Substitutions in a minibinder against a gingipain propeptide domain-containing protein

The target is a bacterial gingipain propeptide domain-containing protein, or possibly one domain of it.

Target sequence: MKKLIMAFAGLILSLGLMQSVDAKTIQVSALEDFNTTNPPAEIHVQMNANTRLDYDLMLFQGFQVTGKVVPQNGGFVFVPVSYVNFQEESLPITKEFPAVYKGRAGLIRQNQPFFLVFPDNGPDTFQYYVPSVSDMD

Starting binder sequence: SRLEAYKKLFEETMKEALRIAKENKGKEPVEHAISLVEVIYKSFALGYKKNPEALEFFKKIADEVIEEIKQ

Backbone model:
Amino acid sequence: MKKLIMAFAGLILSLGLMQSVDAKTIQVSALEDFNTTNPPAEIHVQMNANTRLDYDLMLFQGFQVTGKVVPQNGGFVFVPVSYVNFQEESLPITKEFPAVYKGRAGLIRQNQPFFLVFPDNGPDTFQYYVPSVSDMD
Amino acid sequence: SRLEAYKKLFEETMKEALRIAKENKGKEPVEHAISLVEVIYKSFALGYKKNPEALEFFKKIADEVIEEIKQ
Repeated sequence: MKKLIMAFAGLILSLGLMQSVDAKTIQVSALEDFNTTNPPAEIHVQMNANTRLDYDLMLFQGFQVTGKVVPQNGGFVFVPVSYVNFQEESLPITKEFPAVYKGRAGLIRQNQPFFLVFPDNGPDTFQYYVPSVSDMD
Repeated sequence: SRLEAYKKLFEETMKEALRIAKENKGKEPVEHAISLVEVIYKSFALGYKKNPEALEFFKKIADEVIEEIKQ
């Protein structure tokens, strides 16, 4: 009982500390249908903007990102574990960047945009839009 | 070609990085702007490790942007 409470309290404190850091609200698009109140263990998203997550990690708009999903009251936390790069190679994301879903509960449909709030892990965590290849044609 | 599209994407991304650096001149340490250019270059270089001509193109542009930021 007390060991489980201490472990759970540690997790809650960690999430609380992340919520107090300068966070970035990042838009992604769902690559499959899912329900936020009963989400699958893993989902796939496409980045809708260039997003710097860390000093050495930038996920460009159009990148497909795979992440674990941890249910949390009314939504979920998305933890990226891999992405597909410009050469269509799947590369791991070995650091944890837990992102809190920001939106209404319910069904998210394939290709539907939604927001994730990422922690600020470096000199600057931000997003900006660059015309995609499809938009430029 | 796919490579030409990625070269264009890299150039546009670097133009935006330079625009951000100019907007923040005097407000942020110059090292912050340089680190953005470096992460963009490293990300593109990682995806093109087997294409030395593309790597040289990306490297040359990144170096030119860094020099402009320092001025």

All structures and binding changes described here are computed predictions, not measurements.

In round 1, scoring I20V+L36I suggests poorer binding than the starting design. Binder I20, on helix 1, rests against target Y128, and binder L36, on helix 2, against target F126. The variant has no reliable pose, so its contacts are unknown. Valine is shorter than isoleucine, and isoleucine branches closer to the backbone than leucine, so either could loosen the fit against these rings. The starting design remains the current lead.

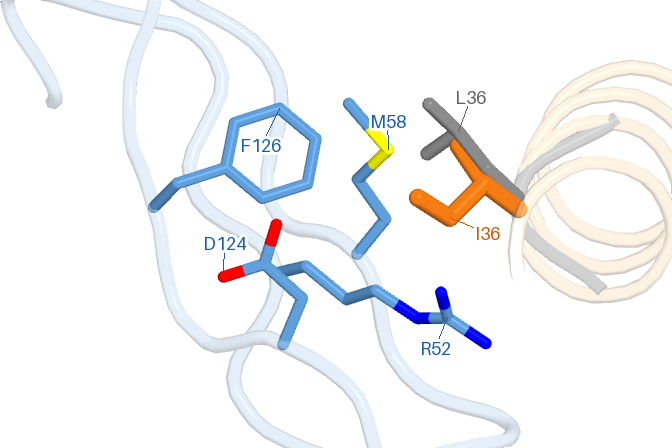
L36I is overlaid on the earlier pose, with the old side chain in gray, the new one in orange and target R52, M58, D124 and F126 in blue. Here and below, any dashes link polar atoms that lie close in one sampled model; a bond that most other predictions lack is treated as absent in the text.

Round 2 tries S35I+V39H, which on this prediction would make binding weaker. On helix 2, binder S35 hydrogen bonds to target R52 and touches Y55, while binder V39 nestles among target R52, D56, L57 and M58. No dependable pose emerges. Isoleucine removes a hydroxyl and histidine brings a polar ring to a partly nonpolar site, and either might be responsible. Neither is kept.

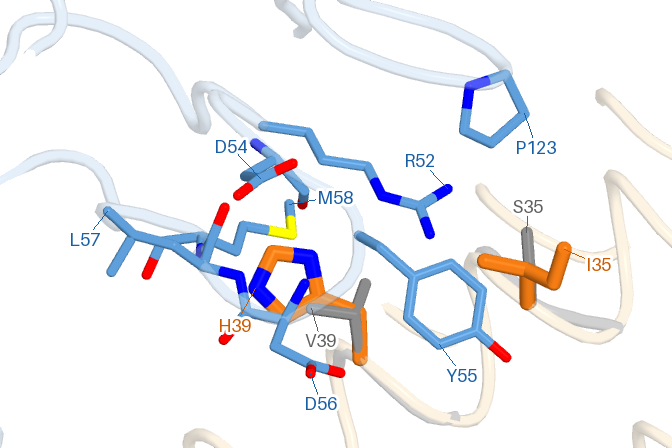
S35I+V39H is overlaid on the earlier pose near target R52, Y55, D56, L57 and M58.

Here's what I40M+L46R does in round 3: it sharply lowers predicted affinity. Both positions lie on helix 2, where binder I40 leans on target F60 and binder L46 only grazes target L91. Flexible methionine may support the ring less well, or arginine may be awkward beside leucine, but the variant's placement is too uncertain to tell. The current lead stands.

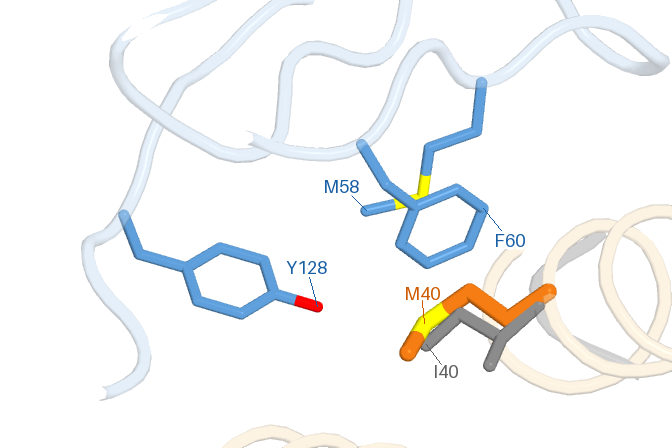
I40M is overlaid on the earlier pose beside target M58, F60 and Y128.

Should S35A be made, as in round 4, recognition of the target is expected to deteriorate. Alanine removes only the hydroxyl of binder S35, the group through which its side chain bonds to target R52. Although the new pose is unresolved, this single substitution suggests that the hydrogen bond is useful, which also fits the isoleucine result in round 2. Serine stays.

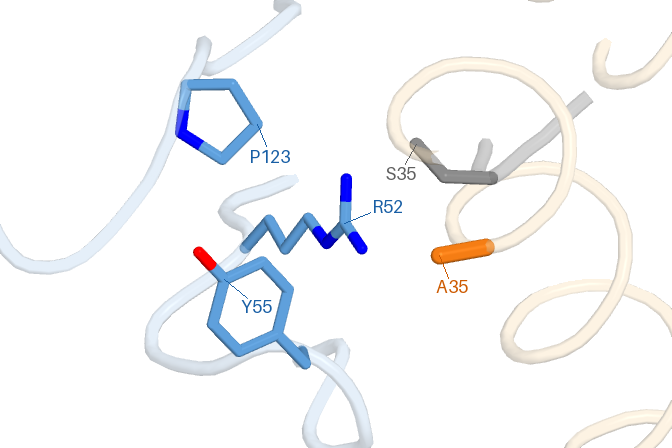
S35A is shown with target R52, Y55 and P123.

In the presence of L46M+G47H, in round 5, modelled binding appears greatly diminished. At the end of helix 2, binder L46 brushes target L91 and the backbone of binder G47 hydrogen bonds to target Q87. A histidine could obstruct the close approach that glycine allows, though without a trustworthy pose the methionine cannot be excluded as a cause. Both are dropped.

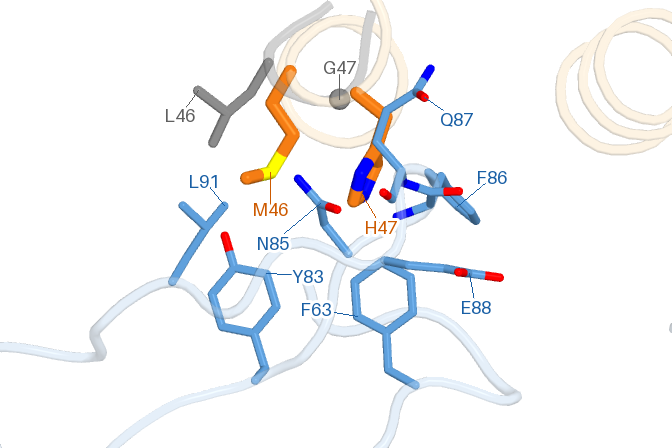
L46M+G47H is overlaid on the earlier pose near target F86, Q87 and L91.

Scoring I40L+L46G in round 6 suggests much poorer binding. Leucine reshapes the binder side chain that meets target F60, while glycine gives up the light touch on target L91 and tends to destabilize helices. The model cannot place the variant firmly. As in round 3, positions 40 and 46 change together, so their effects cannot be separated, and the pair is discarded.

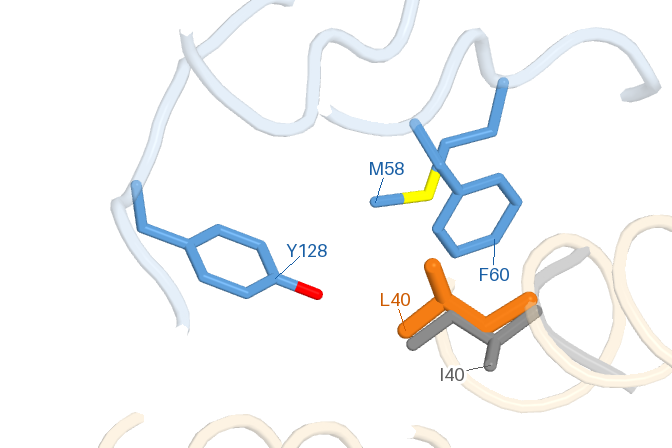
I40L is overlaid on the earlier pose beside target M58, F60 and Y128.

Round 7 brings E11K+A33K, which on this prediction would weaken binding. Neither binder E11 on helix 1 nor A33 on helix 2 touches the target consistently, and the variant has no settled pose. The contacts therefore do not explain the loss, although added positive charge might act indirectly. The current lead is unchanged.

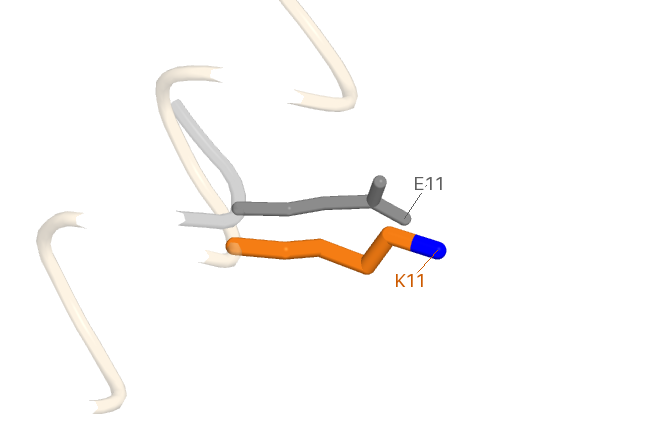
E11K is shown with no target residue close enough to draw.

Here's what I20E+H32E does in round 8: it leaves predicted affinity about the same. Before, binder I20 lies against target Y128, and binder H32 on helix 2 touches target P123 and hydrogen bonds to its backbone. Afterward the pose shifts, with E20 against target F126 and E32 bonded to target Y55. The new contacts may roughly compensate for the old, and the pair is not carried forward.

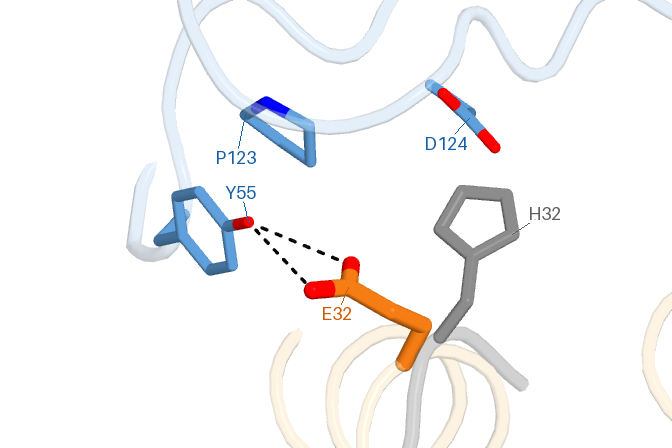
H32E is shown with target Y55, P123 and D124.

Should Y6D+T13I be made, as in round 9, recognition is predicted to worsen. On helix 1, binder Y6 rests on target F86 and hydrogen bonds to its backbone, while binder T13 touches target Y128. The new contacts are uncertain, but aspartate cannot match tyrosine's reach or aromatic surface, and isoleucine removes a polar group near Y128. Either could contribute, and neither is retained.

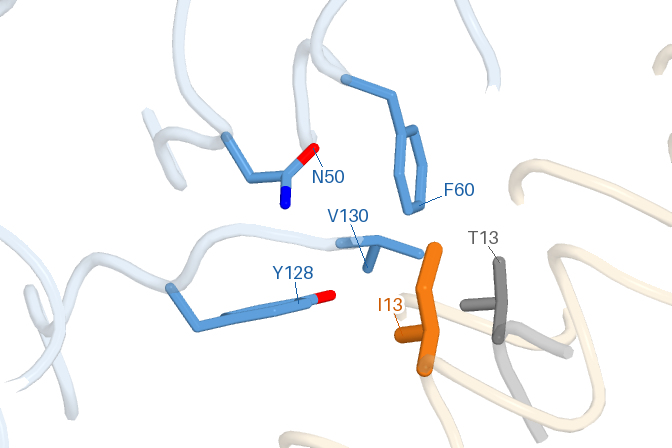
T13I is shown with target N50, F60, Y128 and V130.

With I40V+S43L present in round 10, computed binding appears much reduced. Binder I40 and S43, a turn apart on helix 2, both press on target F60. Shrinking one and enlarging the other may spoil their fit around the ring, although there is no reliable pose to confirm it. The starting design is still the current lead.

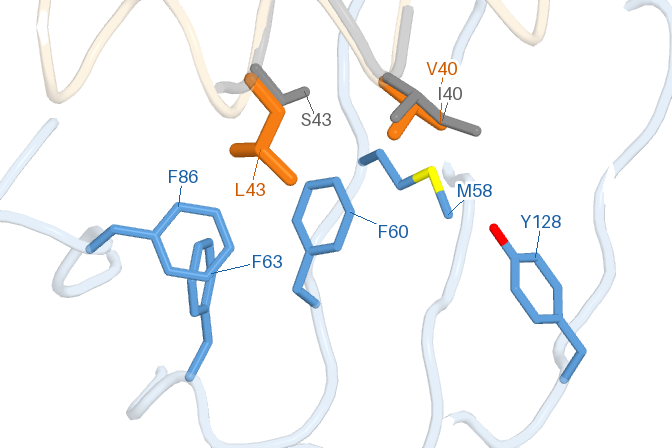
I40V+S43L is overlaid on the earlier pose near target M58, F60, F63 and F86.

Scoring L36F in round 11 suggests poorer binding. Binder L36 sits against target F126, and the larger, stiffer phenylalanine yields no convincing pose. Together with round 1, this hints that leucine's shape matters here beyond its hydrophobicity. An aromatic residue on the target does not necessarily call for an aromatic partner, and leucine stays.

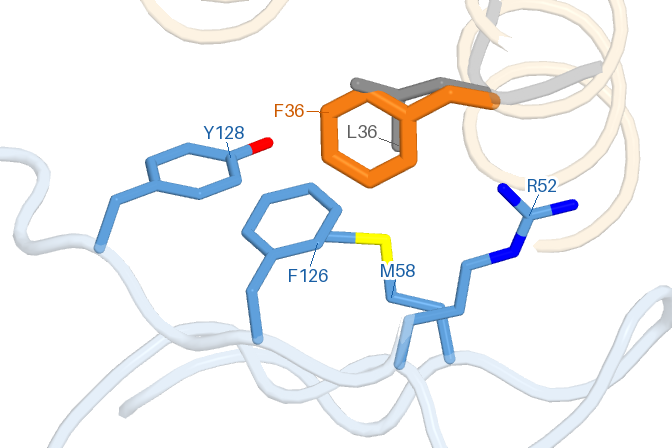
L36F is overlaid on the earlier pose beside target R52, M58, F126 and Y128.

Round 12 tries T13H+I20L, which on this prediction would make binding much stronger. Where binder T13 touches only target Y128, H13 reaches target N50, F60, Y128 and V130 and forms a hydrogen bond to Y128. Binder L20 keeps the contact that I20 makes with that tyrosine. Elsewhere, binder E12 gains contact with target V130 and P131, and binder L36 with target R52, while binder V39 loses target R52 and L57.

Histidine offers both a flat ring and hydrogen-bonding nitrogens, which plausibly suits this mix of aromatic, aliphatic and polar neighbors. Neither substitution is tested alone, however, so the gain belongs to the pair. Both are carried forward in the current lead.

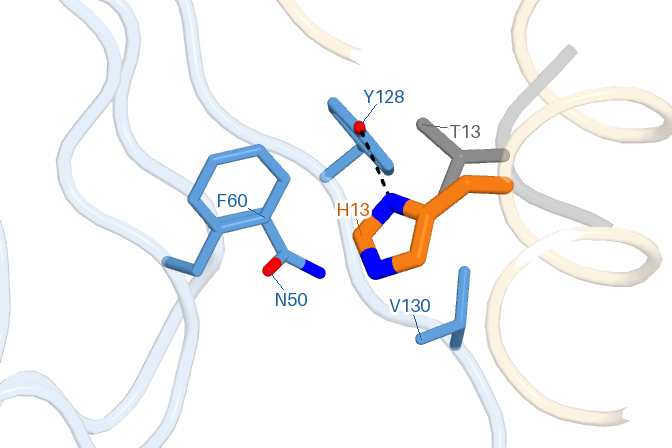
T13H is shown with target N50, F60, Y128 and V130.

Here's what V39I does to this binder in round 13: it raises predicted affinity. Binder V39 touches target D56 and M58, and isoleucine keeps both while restoring contact with target L57. Its one extra carbon probably fills a small space without giving up valine's branched, nonpolar character. Farther away, binder Y6 gains a hydrogen bond to target Q87. V39I joins T13H+I20L in the current lead.

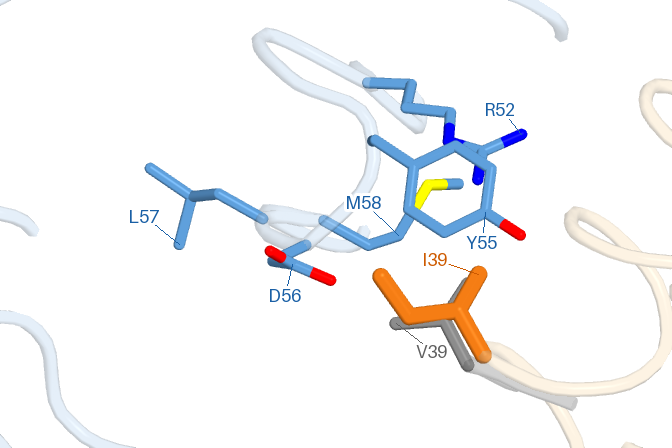
V39I is shown with target R52, Y55, D56, L57 and M58.

Should H13W+E28Y be made, as in round 14, recognition is expected to deteriorate badly. Binder H13 fits among target N50, F60, Y128 and V130, whereas binder E28, in a loop, only skims target P123. Tryptophan may be too large for the site or unable to reproduce the bond to Y128, but the pose is uncertain and the new tyrosine could also contribute. Neither is kept.

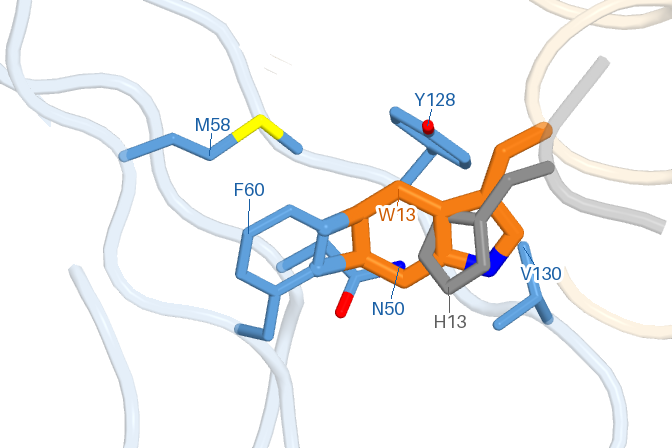
H13W is shown with target N50, M58, F60, Y128 and V130.

In the presence of E12Q+E16M, in round 15, modelled binding appears greatly diminished. On helix 1, binder E12 lies along target V130, P131 and M136, but Q12 retains only V130. Binder M16 touches target Y128, as E16 does. Binder A5 also loses contact with target V133, and binder Y6 its bond to target Q87.

There are gains too: binder L20 meets target F126, and the backbone of binder H32 bonds to target R52. The pattern suggests that the start of helix 1 loosens, and losing two negative charges may matter even though neither glutamate shows a salt bridge to the target. Both glutamates stay.

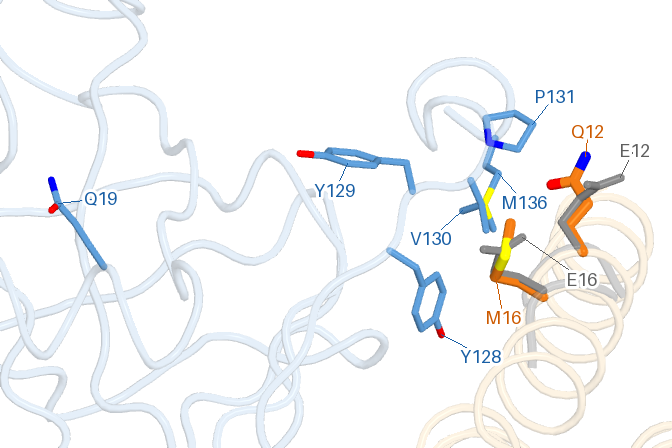
E12Q+E16M is shown with target Y128, V130, P131 and M136.

Scoring H13L+L36T in round 16 suggests much poorer binding. Leucine cannot make the side-chain hydrogen bond from binder H13 to target Y128, and threonine offers target F126 less nonpolar surface than binder L36 does. Either loss is a plausible cause, though the variant cannot be placed with confidence. The current lead holds.

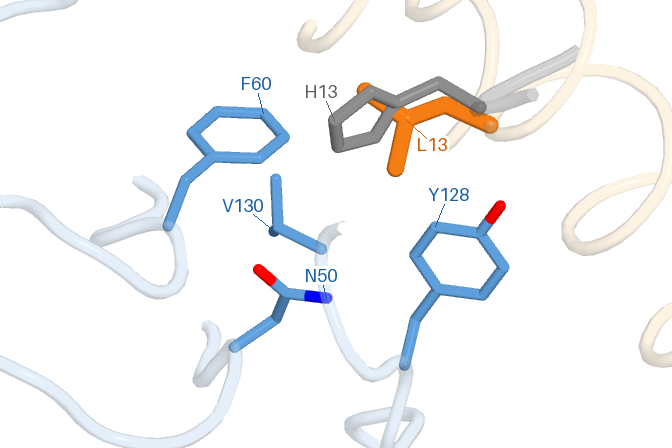
H13L is shown with target N50, F60, Y128 and V130.

Round 17 tries I39E, which on this prediction would make binding far weaker. Binder I39 sits against target D56, L57 and M58. No firm pose is found, but glutamate would likely put a negative charge beside an aspartate and two nonpolar residues. A preference for nonpolar side chains here also fits the histidine result in round 2. Isoleucine stays.

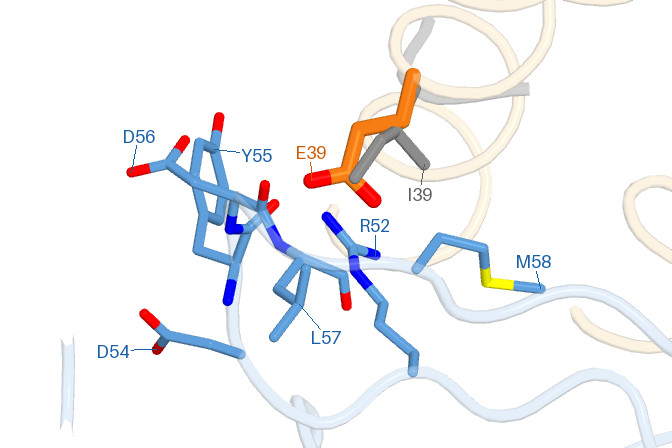
I39E is overlaid on the earlier pose near target R52, D54, D56, L57 and M58.

The best design overall carries T13H+I20L+V39I. Its interface is modelled with confidence, and it is predicted to bind far better than the starting design.

Final binder sequence: SRLEAYKKLFEEHMKEALRLAKENKGKEPVEHAISLVEIIYKSFALGYKKNPEALEFFKKIADEVIEEIKQ

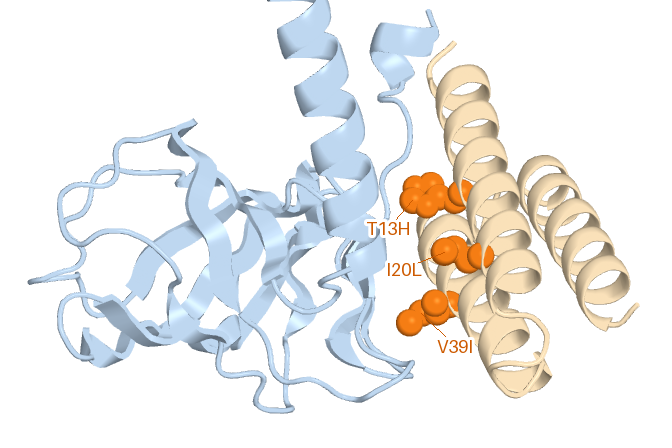
The final complex shows the target in pale blue and the binder in pale orange, with the side chains from T13H+I20L+V39I as orange spheres.

The predictions favor a binder whose two helices closely fit the target's aromatic residues. On helix 1, they favor histidine at 13, packing among target N50, F60, Y128 and V130 and bonding to Y128, together with leucine at 20. They also favor keeping the glutamates at 12 and 16, and tyrosine at 6 beside target F86 and Q87. Binder A5 and L9 add contact with target V133.

On helix 2, single substitutions give the clearest guidance: a small hydroxyl-bearing side chain at 35 for target R52, leucine over phenylalanine at 36 for target F126, and isoleucine at 39 for target D56, L57 and M58. Binder I40, S43 and F44 gather around target F60.

The predictions disfavor a negative charge at 39, a bulky ring at 36 and loss of the hydroxyl at 35. Less certainly, because those substitutions come in pairs, they also disfavor replacing H13, reshaping positions 40 and 43, and altering L46 and G47 at the end of helix 2.